# Fitting a nanobody to an EthD domain-containing protein

This site on an EthD domain-containing protein from Actinomycetes posed a mixed chemical problem: hydrophobic side chains lay beside charged and polar groups, across helices and a strand. A binder had to cover the greasy parts while compensating the polar ones for lost water.

Target sequence: MHDLYVLYNQPQDRESFDRHYTSKHIPLVRQLPLLQDFTWGKVAADAPDAHYLVARLTYASKADADNSLASVAGRASVQDLENFAQAGATVLNVPRERQE

Starting nanobody: QVQLVESGGALVQPGGSLRLSCAASGFTFSDFSMRWYRQAPGKEREWVAAIYSGGGDTTYEDSVKGRFTISRDDARNTVYLQMNSLKPEDTAVYYCAALGFLDEIFSGAGIFKPHWGQGTQVTVSS

Predicted structure:
Amino acid sequence: MHDLYVLYNQPQDRESFDRHYTSKHIPLVRQLPLLQDFTWGKVAADAPDAHYLVARLTYASKADADNSLASVAGRASVQDLENFAQAGATVLNVPRERQE
Amino acid sequence: QVQLVESGGALVQPGGSLRLSCAASGFTFSDFSMRWYRQAPGKEREWVAAIYSGGGDTTYEDSVKGRFTISRDDARNTVYLQMNSLKPEDTAVYYCAALGFLDEIFSGAGIFKPHWGQGTQVTVSS
């Protein structure tokens, strides 16, 4: 299993971020090929340096994640970040470990 | 390495015009949203205008709408800000910004953020 974590920084306008994320960005992410699971949540901490929202995209492998992001839907999802994530975001590639 | 170099800042009279340029290198220019920001003394940096990647749609902060025009030339890796009907309150350092990923997310962690130039001073005074 391979996860992409997307860590969004605190937006200047939280209401605008939330509206676009829910109504525009999430539908784009749901079109990603090879995506096995998609979950997100707002960070519970209210520190000024804390991330605002974290998303996890799960794939069977890194190769599947790479192919997904290279697709038309993948490019559209990445391009959409300019519409709401102006404060920044970090994408992490995480090969998942599990307890034996 | 990303480089953004602004030019064209000057001292102008109220009602005058200036054209700012920002030459970009070190990234695939056509994939990035290009933006202008400004910072007046003692104030926070504020957004002025944006031109999106792809279709090149534009948006403007309300106080400059109808007076300023952002444009881009992807063949020359350059973004412009045409500023007309300048007012004393437009006095600021103007920054070019490129919004996007520098690192390839396929090979590792990617950071989506604005990448800044050094700024060019615009002064509107009689």
């Amino acid at each position: 299993m391979h996860d992409l974590y997307v860590l969004y920084n605190q937006p200047q306008d939280r209401e605008s971020f939330d509206r676009h994320y829910t109504s525009k960005h999430i539908p784009l992410v749901r079109q990603l090929p090879l995506l096995q699971d998609f979950t997100w949540g707002k960070v519970a901490a209210d520190a000024p340096d804390a991330h605002y929202l974290v998303a996890r995209l799960t794939y069977a492998s890194k190769a599947d994640a790479d192919n997904s992001l290279a697709s038309v839907a993948g490019r559209a999802s990445v391009q959409d970040l300019e519409n709401f994530a102006q404060a920044g975001a970090t994408v992490l590639n995480v090969p998942r470990e599990r307890q034996e | 390495q990303v480089q953004l170099v602004e030019s064209g800042g000057a001292l102008v009279q109220p009602g005058g015009s200036l054209r700012l340029s920002c030459a970009a290198s070190g990234f695939t220019f056509s994939d990035f949203s290009m933006r202008w920001y400004r910072q007046a003394p003692g104030k926070e940096r504020e957004w002025v205008a944006a031109i999106y990647s792809g279709g090149g749609d534009t948006t403007y902060e309300d106080s400059v709408k109808g007076r300023f025009t952002i444009s881009r030339d992807d063949a020359r890796n350059t973004v412009y800000l045409q500023m007309n009907s300048l007012k004393p309150e437009d006095t600021a350092v103007y920054y070019c910004a490129a919004l996007g990923f520098l690192d390839e997310i396929f090979s590792g962690a990617g950071i989506f953020k604005p990448h800044w130039g050094q700024g060019t001073q615009v002064t509107v005074s009689s």

All structures and outcomes here were computed predictions, not lab measurements. Numbering is sequential along each chain, not an antibody scheme.

At the start, the nanobody's CDR1 and CDR2 loops met target Glu82, while CDR3 covered a hydrophobic patch and hydrogen-bonded along the strand. Each variant was built on and compared with the reference, the best design up to that point.

## Pro114→Ser

With Pro114→Ser in CDR3, predicted binding deteriorated versus the starting design. Proline had only grazed target Gln86, yet with serine the complex could not be placed reliably. That small contact did not explain the loss.

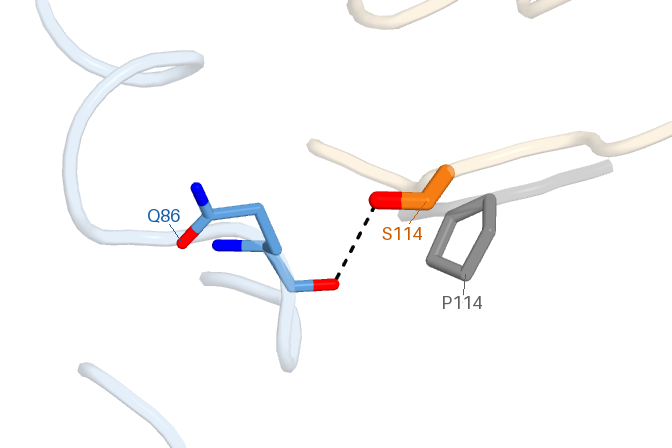
Pro114→Ser near target Gln86, with the old side chain gray, the new one orange and the target blue. Dashes in these pictures mark polar contacts in a single prediction; the text follows the consensus of the predictions, so the two can differ.

## Ser33→Arg

For the Ser33→Arg variant, the modelled interface bound worse. This CDR1 serine had rested against target Glu82, and arginine left no trustworthy binding arrangement. Its charge looked complementary, but it may have been too bulky.

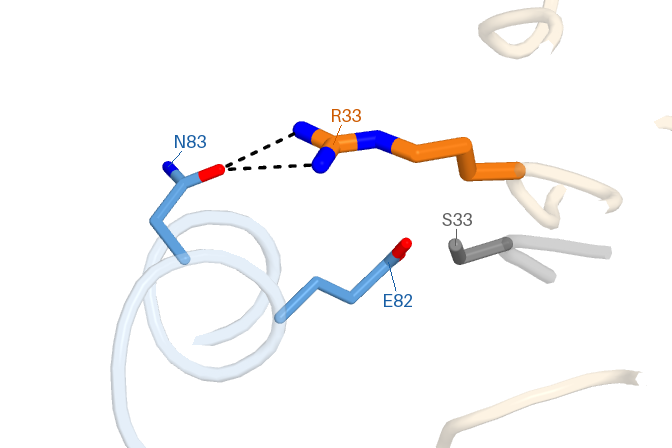
Ser33→Arg beside target Glu82 and Asn83.

## Phe106→Ser and Ser107→Glu

The variant pairing Phe106→Ser and Ser107→Glu in CDR3 was predicted to bind more strongly and became the reference. Ser106 kept the backbone hydrogen bond to target Lys62 but gave up the ring's packing on target Asp66 and Leu69. Glu107 lost serine's faint touch on that lysine. The ring was evidently dispensable, though the contacts left the gain unexplained.

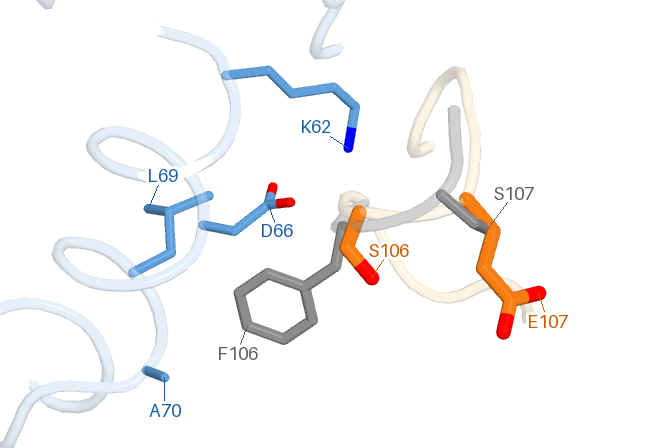
Phe106→Ser and Ser107→Glu with target Lys62, Asp66, Leu69 and Ala70.

## Asp31→Arg, Gly110→Ala and Ile111→Val

Together, Asp31→Arg, Gly110→Ala and Ile111→Val made the nanobody a better predicted binder, and all three were carried forward. Position 31 in CDR1 still had no stable target contact. In CDR3, Ala110 kept the backbone pairing with target Val91, and Val111 still skimmed target Ala89 and Thr90.

The gains appeared elsewhere: binder Arg35 packed against target Gln86, and binder Gly108 paired backbones with target Asn93. CDR3 may have settled better along the strand, but no single change could be credited.

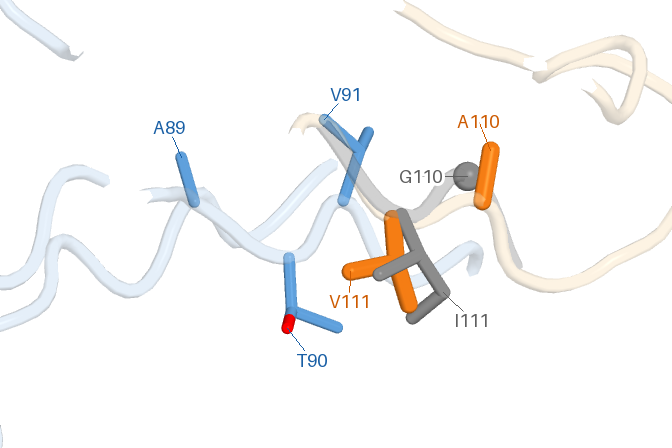
Gly110→Ala and Ile111→Val along target Ala89, Thr90 and Val91.

## Gly108→Lys

The predicted call on Gly108→Lys was reduced binding. Glycine's backbone hydrogen bonds to target Asn93 gave way to glancing contacts with target Val91 and Asn93, and binder Arg35 left target Gln86. This stretch of CDR3 probably needed glycine's small size or backbone freedom.

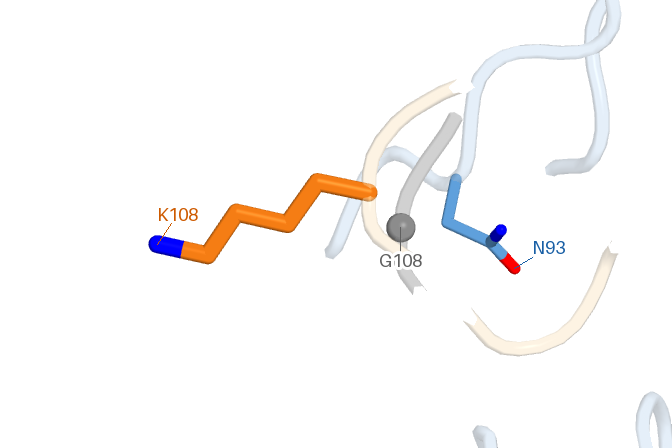
Gly108→Lys next to target Asn93.

## Ser33→Thr

With Ser33→Thr, computed binding fell below the reference. Threonine hydrogen-bonded to target Glu82 where serine had packed, but binder Ser53 lost its backbone bond to that glutamate. The extra methyl group may have disturbed the neighboring network.

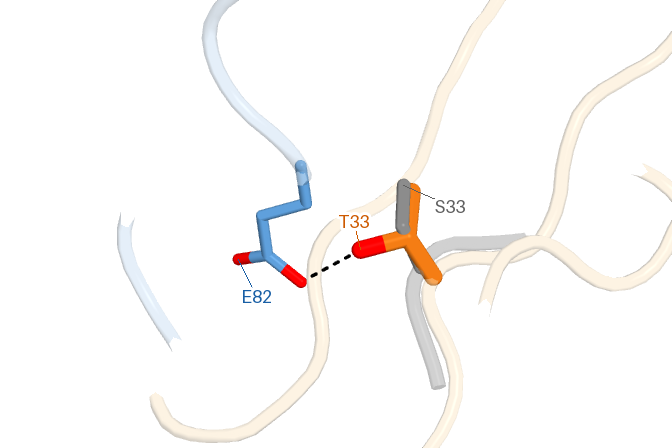
Ser33→Thr at target Glu82.

## Leu99→Thr and Phe112→Tyr

With Leu99→Thr and Phe112→Tyr in CDR3, the interface was predicted to bind worse. Leucine had packed against target Glu82 and Gln86, whereas threonine only brushed the latter. Tyr112 kept most of phenylalanine's contacts but traded packing on target Glu82 for a hydrogen bond to its backbone. Lost packing was a plausible cause, although neither change was isolated.

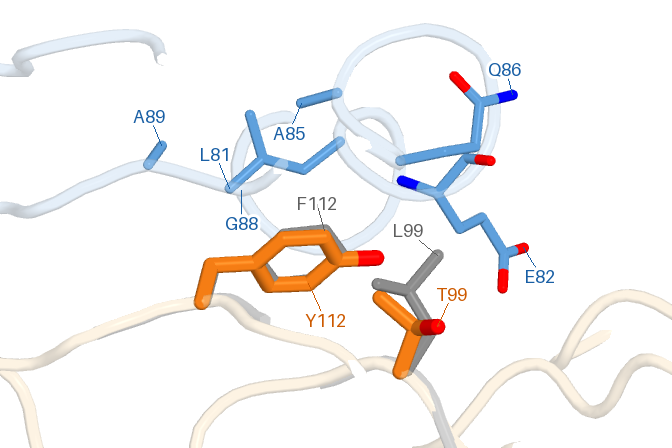
Leu99→Thr and Phe112→Tyr among target Leu81, Glu82, Ala85, Gln86 and Ala89.

## Ile105→Pro

The Ile105→Pro variant was expected to bind less strongly. The backbone hydrogen bond from this CDR3 position to target Asn93 survived, but packing against target Leu69 and Val91 disappeared. Proline probably lacked the reach to cover those hydrophobic side chains.

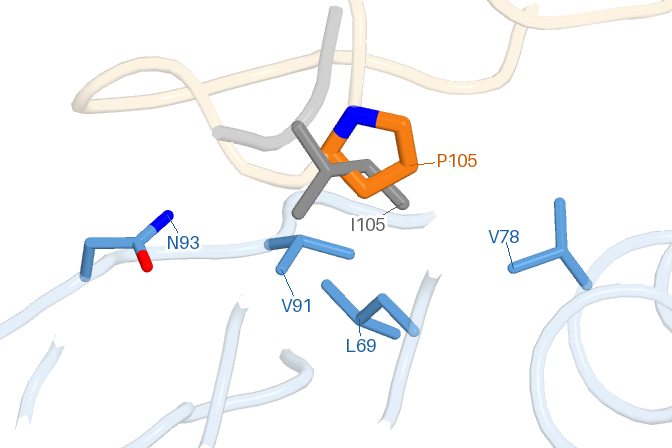
Ile105→Pro with target Leu69, Val78, Val91 and Asn93.

## Ser33→Lys and Ser53→Arg

Ser33→Lys and Ser53→Arg made the nanobody bind far worse in the prediction. Lys33 still lay against target Glu82. In CDR2, Arg53 replaced serine's hydrogen bonds to target Gln79 and Glu82 with packing on the first and a salt bridge to the second.

Binder Ile105 gained contact with target Val78, but binder Arg35 and Tyr52 lost their packing, and Gly108 lost a hydrogen bond. The salt bridge apparently could not repay the disruption from two long side chains.

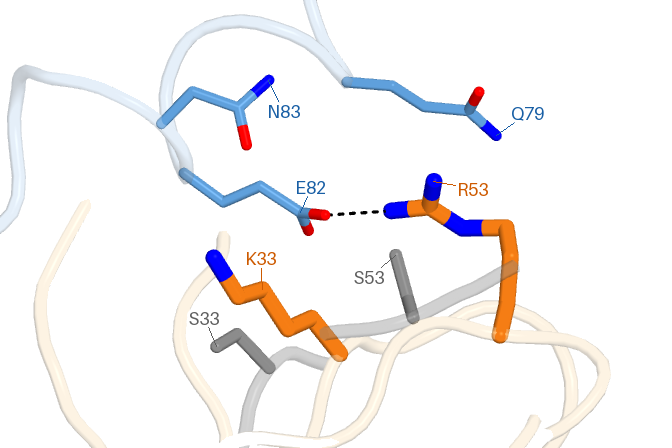
Ser33→Lys and Ser53→Arg around target Gln79, Glu82 and Asn83.

## Ile105→Gln

For Ile105→Gln, the prediction was reduced binding. Glutamine held no lasting contact, forfeiting both the packing on target Leu69 and Val91 and the backbone bond to target Asn93. Binder Ser53 also lost its bonds to target Glu82, while binder Ser33 switched from packing to hydrogen bonding there. A polar amide seemed a poor match for the patch isoleucine had covered.

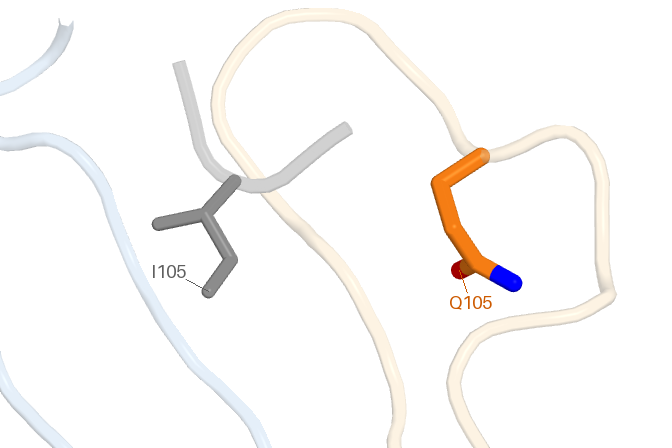
Ile105→Gln, with the old binder overlaid on the new pose.

## Tyr52→Arg

With Tyr52→Arg in CDR2, predicted binding improved, giving a new reference. Tyrosine had simply packed against target Glu82. Arginine kept that contact and added a salt bridge to it, plus a hydrogen bond to target Asn83. Binder Ser53 gained a backbone bond to target Gln79, although binder Arg35 left target Gln86. Here a positive charge apparently fitted without displacing the serine's bonds.

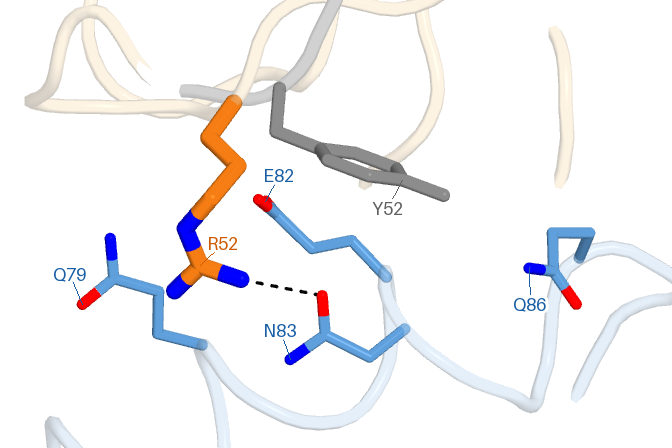
Tyr52→Arg with target Gln79, Glu82, Asn83 and Gln86.

## Arg52→Tyr and Ala110→Phe

For the variant combining Arg52→Tyr and Ala110→Phe, the modelled interface bound far worse. The reversion removed arginine's salt bridge and hydrogen bond. Phe110 kept its backbone pairing with target Val91 and added packing there, but binder Ile105 lost its hold on target Leu69, Val91 and Asn93. The ring may have crowded out isoleucine, compounding the reversion.

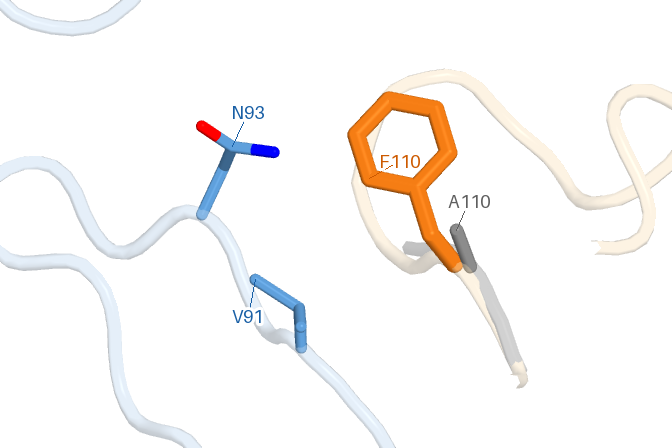
Ala110→Phe beside target Val91 and Asn93.

## Ser33→Val

The Ser33→Val variant was predicted to bind less strongly. Valine still packed against target Glu82, but binder Ser53 lost its backbone bond to target Gln79. As with threonine, a branched side chain seemed to unsettle CDR2.

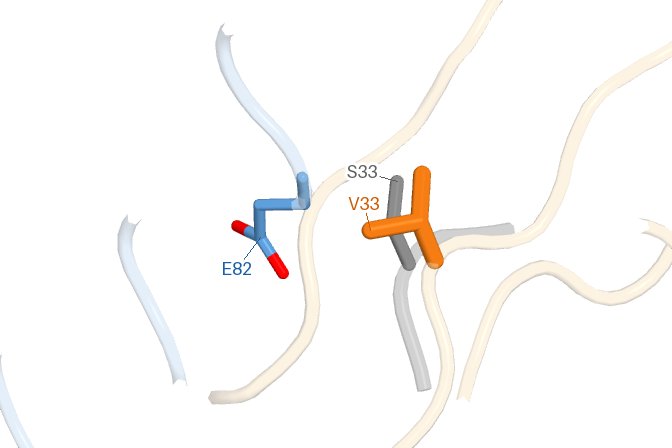
Ser33→Val against target Glu82.

## Phe101→Tyr

Phe101→Tyr in CDR3 made the nanobody a far worse predicted binder. Phenylalanine had contacted target Val78, Leu81 and Val91, and tyrosine lost Leu81. Binder Ile105 picked up target Val78, while binder Ser53 lost its backbone bond to target Gln79. Forcing a hydroxyl into hydrophobic surroundings was the likely cost.

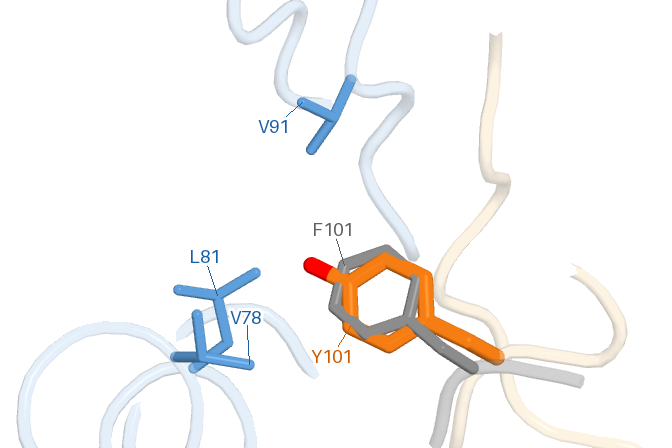
Phe101→Tyr among target Val78, Leu81 and Val91.

## Ser53→Ala and Ile105→Pro

The computed verdict on Ser53→Ala with Ile105→Pro was reduced binding. Alanine lost all of serine's hydrogen bonds to target Gln79 and Glu82, and proline again shed the hydrophobic packing. Binder Ser33 traded packing for a hydrogen bond to target Glu82. Since proline had already hurt alone, alanine's share remained uncertain.

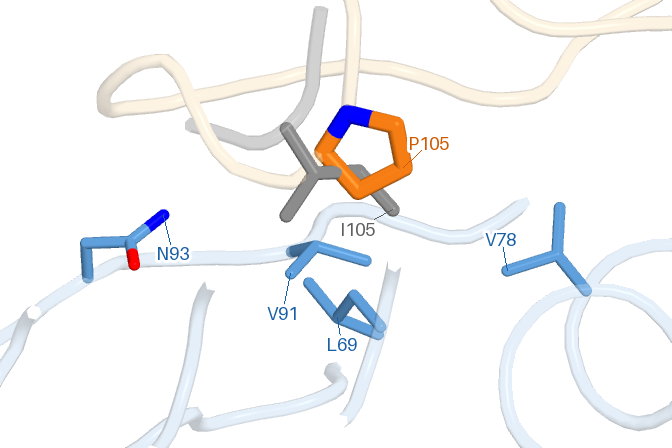
Ile105→Pro near target Leu69, Val78, Val91 and Asn93.

## Pro114→Met

With Pro114→Met, modelled binding improved over the reference, and the change was kept. Like proline, methionine only grazed target Gln86, while binder Arg52 gained packing on target Gln79. The benefit may have been indirect, as local contacts did not explain why methionine helped where serine had hurt.

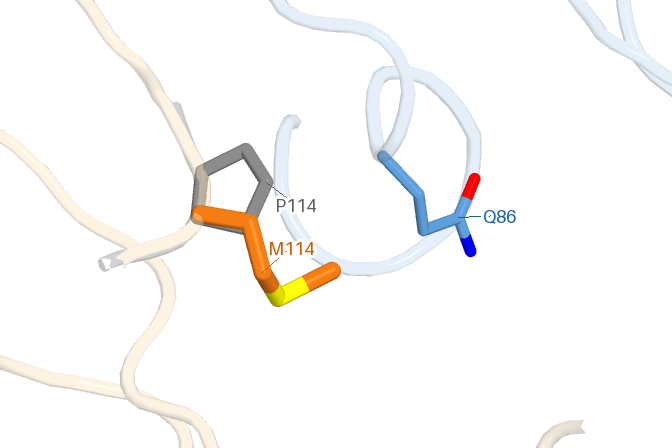
Pro114→Met near target Gln86.

## Glu107→Gly

For the Glu107→Gly variant, the predicted interface bound about the same, so glutamate stayed. Neither residue engaged the target consistently. Binder Arg52 regained its salt bridge to target Glu82, which was no longer steady in the reference, without evident benefit.

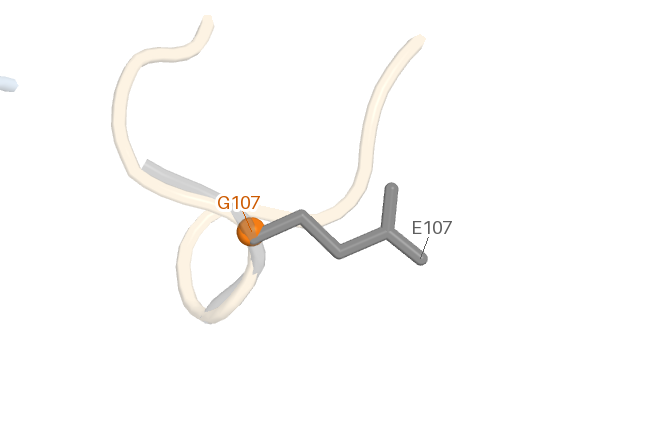
Glu107→Gly, with no target residue close enough to draw.

## Phe112→Leu

The Phe112→Leu variant was expected to bind about as strongly, and the reference stood. Leucine lost contact with target Glu82 but kept the packing on target Leu81, Ala85 and Ala89 and the backbone pairing with Ala89. Binder Ile105 added contact with target Val78. Hydrophobic bulk seemed to matter more here than aromaticity.

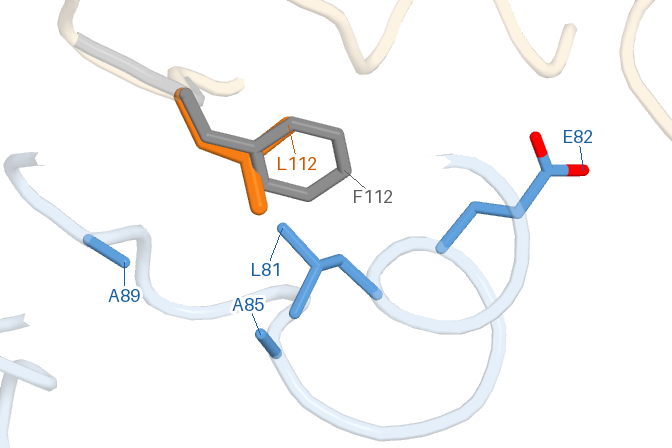
Phe112→Leu with target Leu81, Glu82, Ala85 and Ala89.

## The resulting design

The best design carried Asp31→Arg, Tyr52→Arg, Phe106→Ser, Ser107→Glu, Gly110→Ala, Ile111→Val and Pro114→Met. It was predicted to bind far better than the start, with a confidently modelled interface.

Final sequence: QVQLVESGGALVQPGGSLRLSCAASGFTFSRFSMRWYRQAPGKEREWVAAIRSGGGDTTYEDSVKGRFTISRDDARNTVYLQMNSLKPEDTAVYYCAALGFLDEISEGAAVFKMHWGQGTQVTVSS

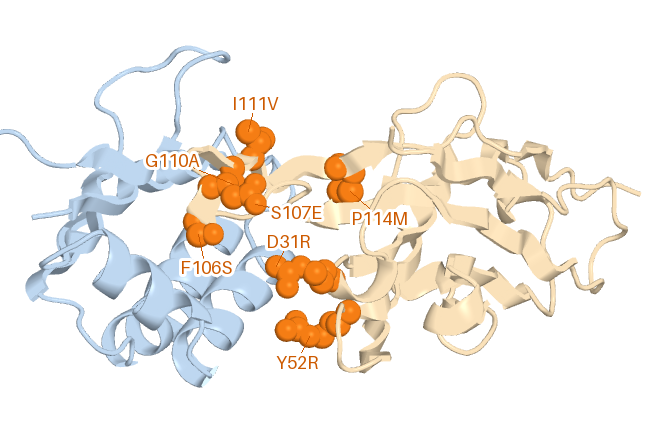
The final complex, with the target pale blue, the binder pale orange and the changed side chains as orange spheres.

## What this target wants from a binder

The predictions favored a hydrophobic CDR3 core: Phe101 against target Val78, Leu81 and Val91, Ile105 over target Leu69 and Val91, and phenylalanine or leucine at 112. Leu99 was probably worth keeping too. Binder Gly108, Ala110 and Phe112 paired backbones with the target strand, and small residues appeared to suit the first two positions. At the edge, methionine was preferred at 114, while 107 accepted glutamate or glycine.

Around target Gln79, Glu82 and Asn83, the predictions favored binder Arg52 alongside a small Ser33 and a hydrogen-bonding Ser53. They disfavored larger residues at 33, a hydroxyl on the ring at 101, proline or glutamine at 105, lysine at 108 and serine at 114. Arg53 and Phe110 also looked risky, though each was tried only with another change. A new contact seldom paid off when it cost several existing ones.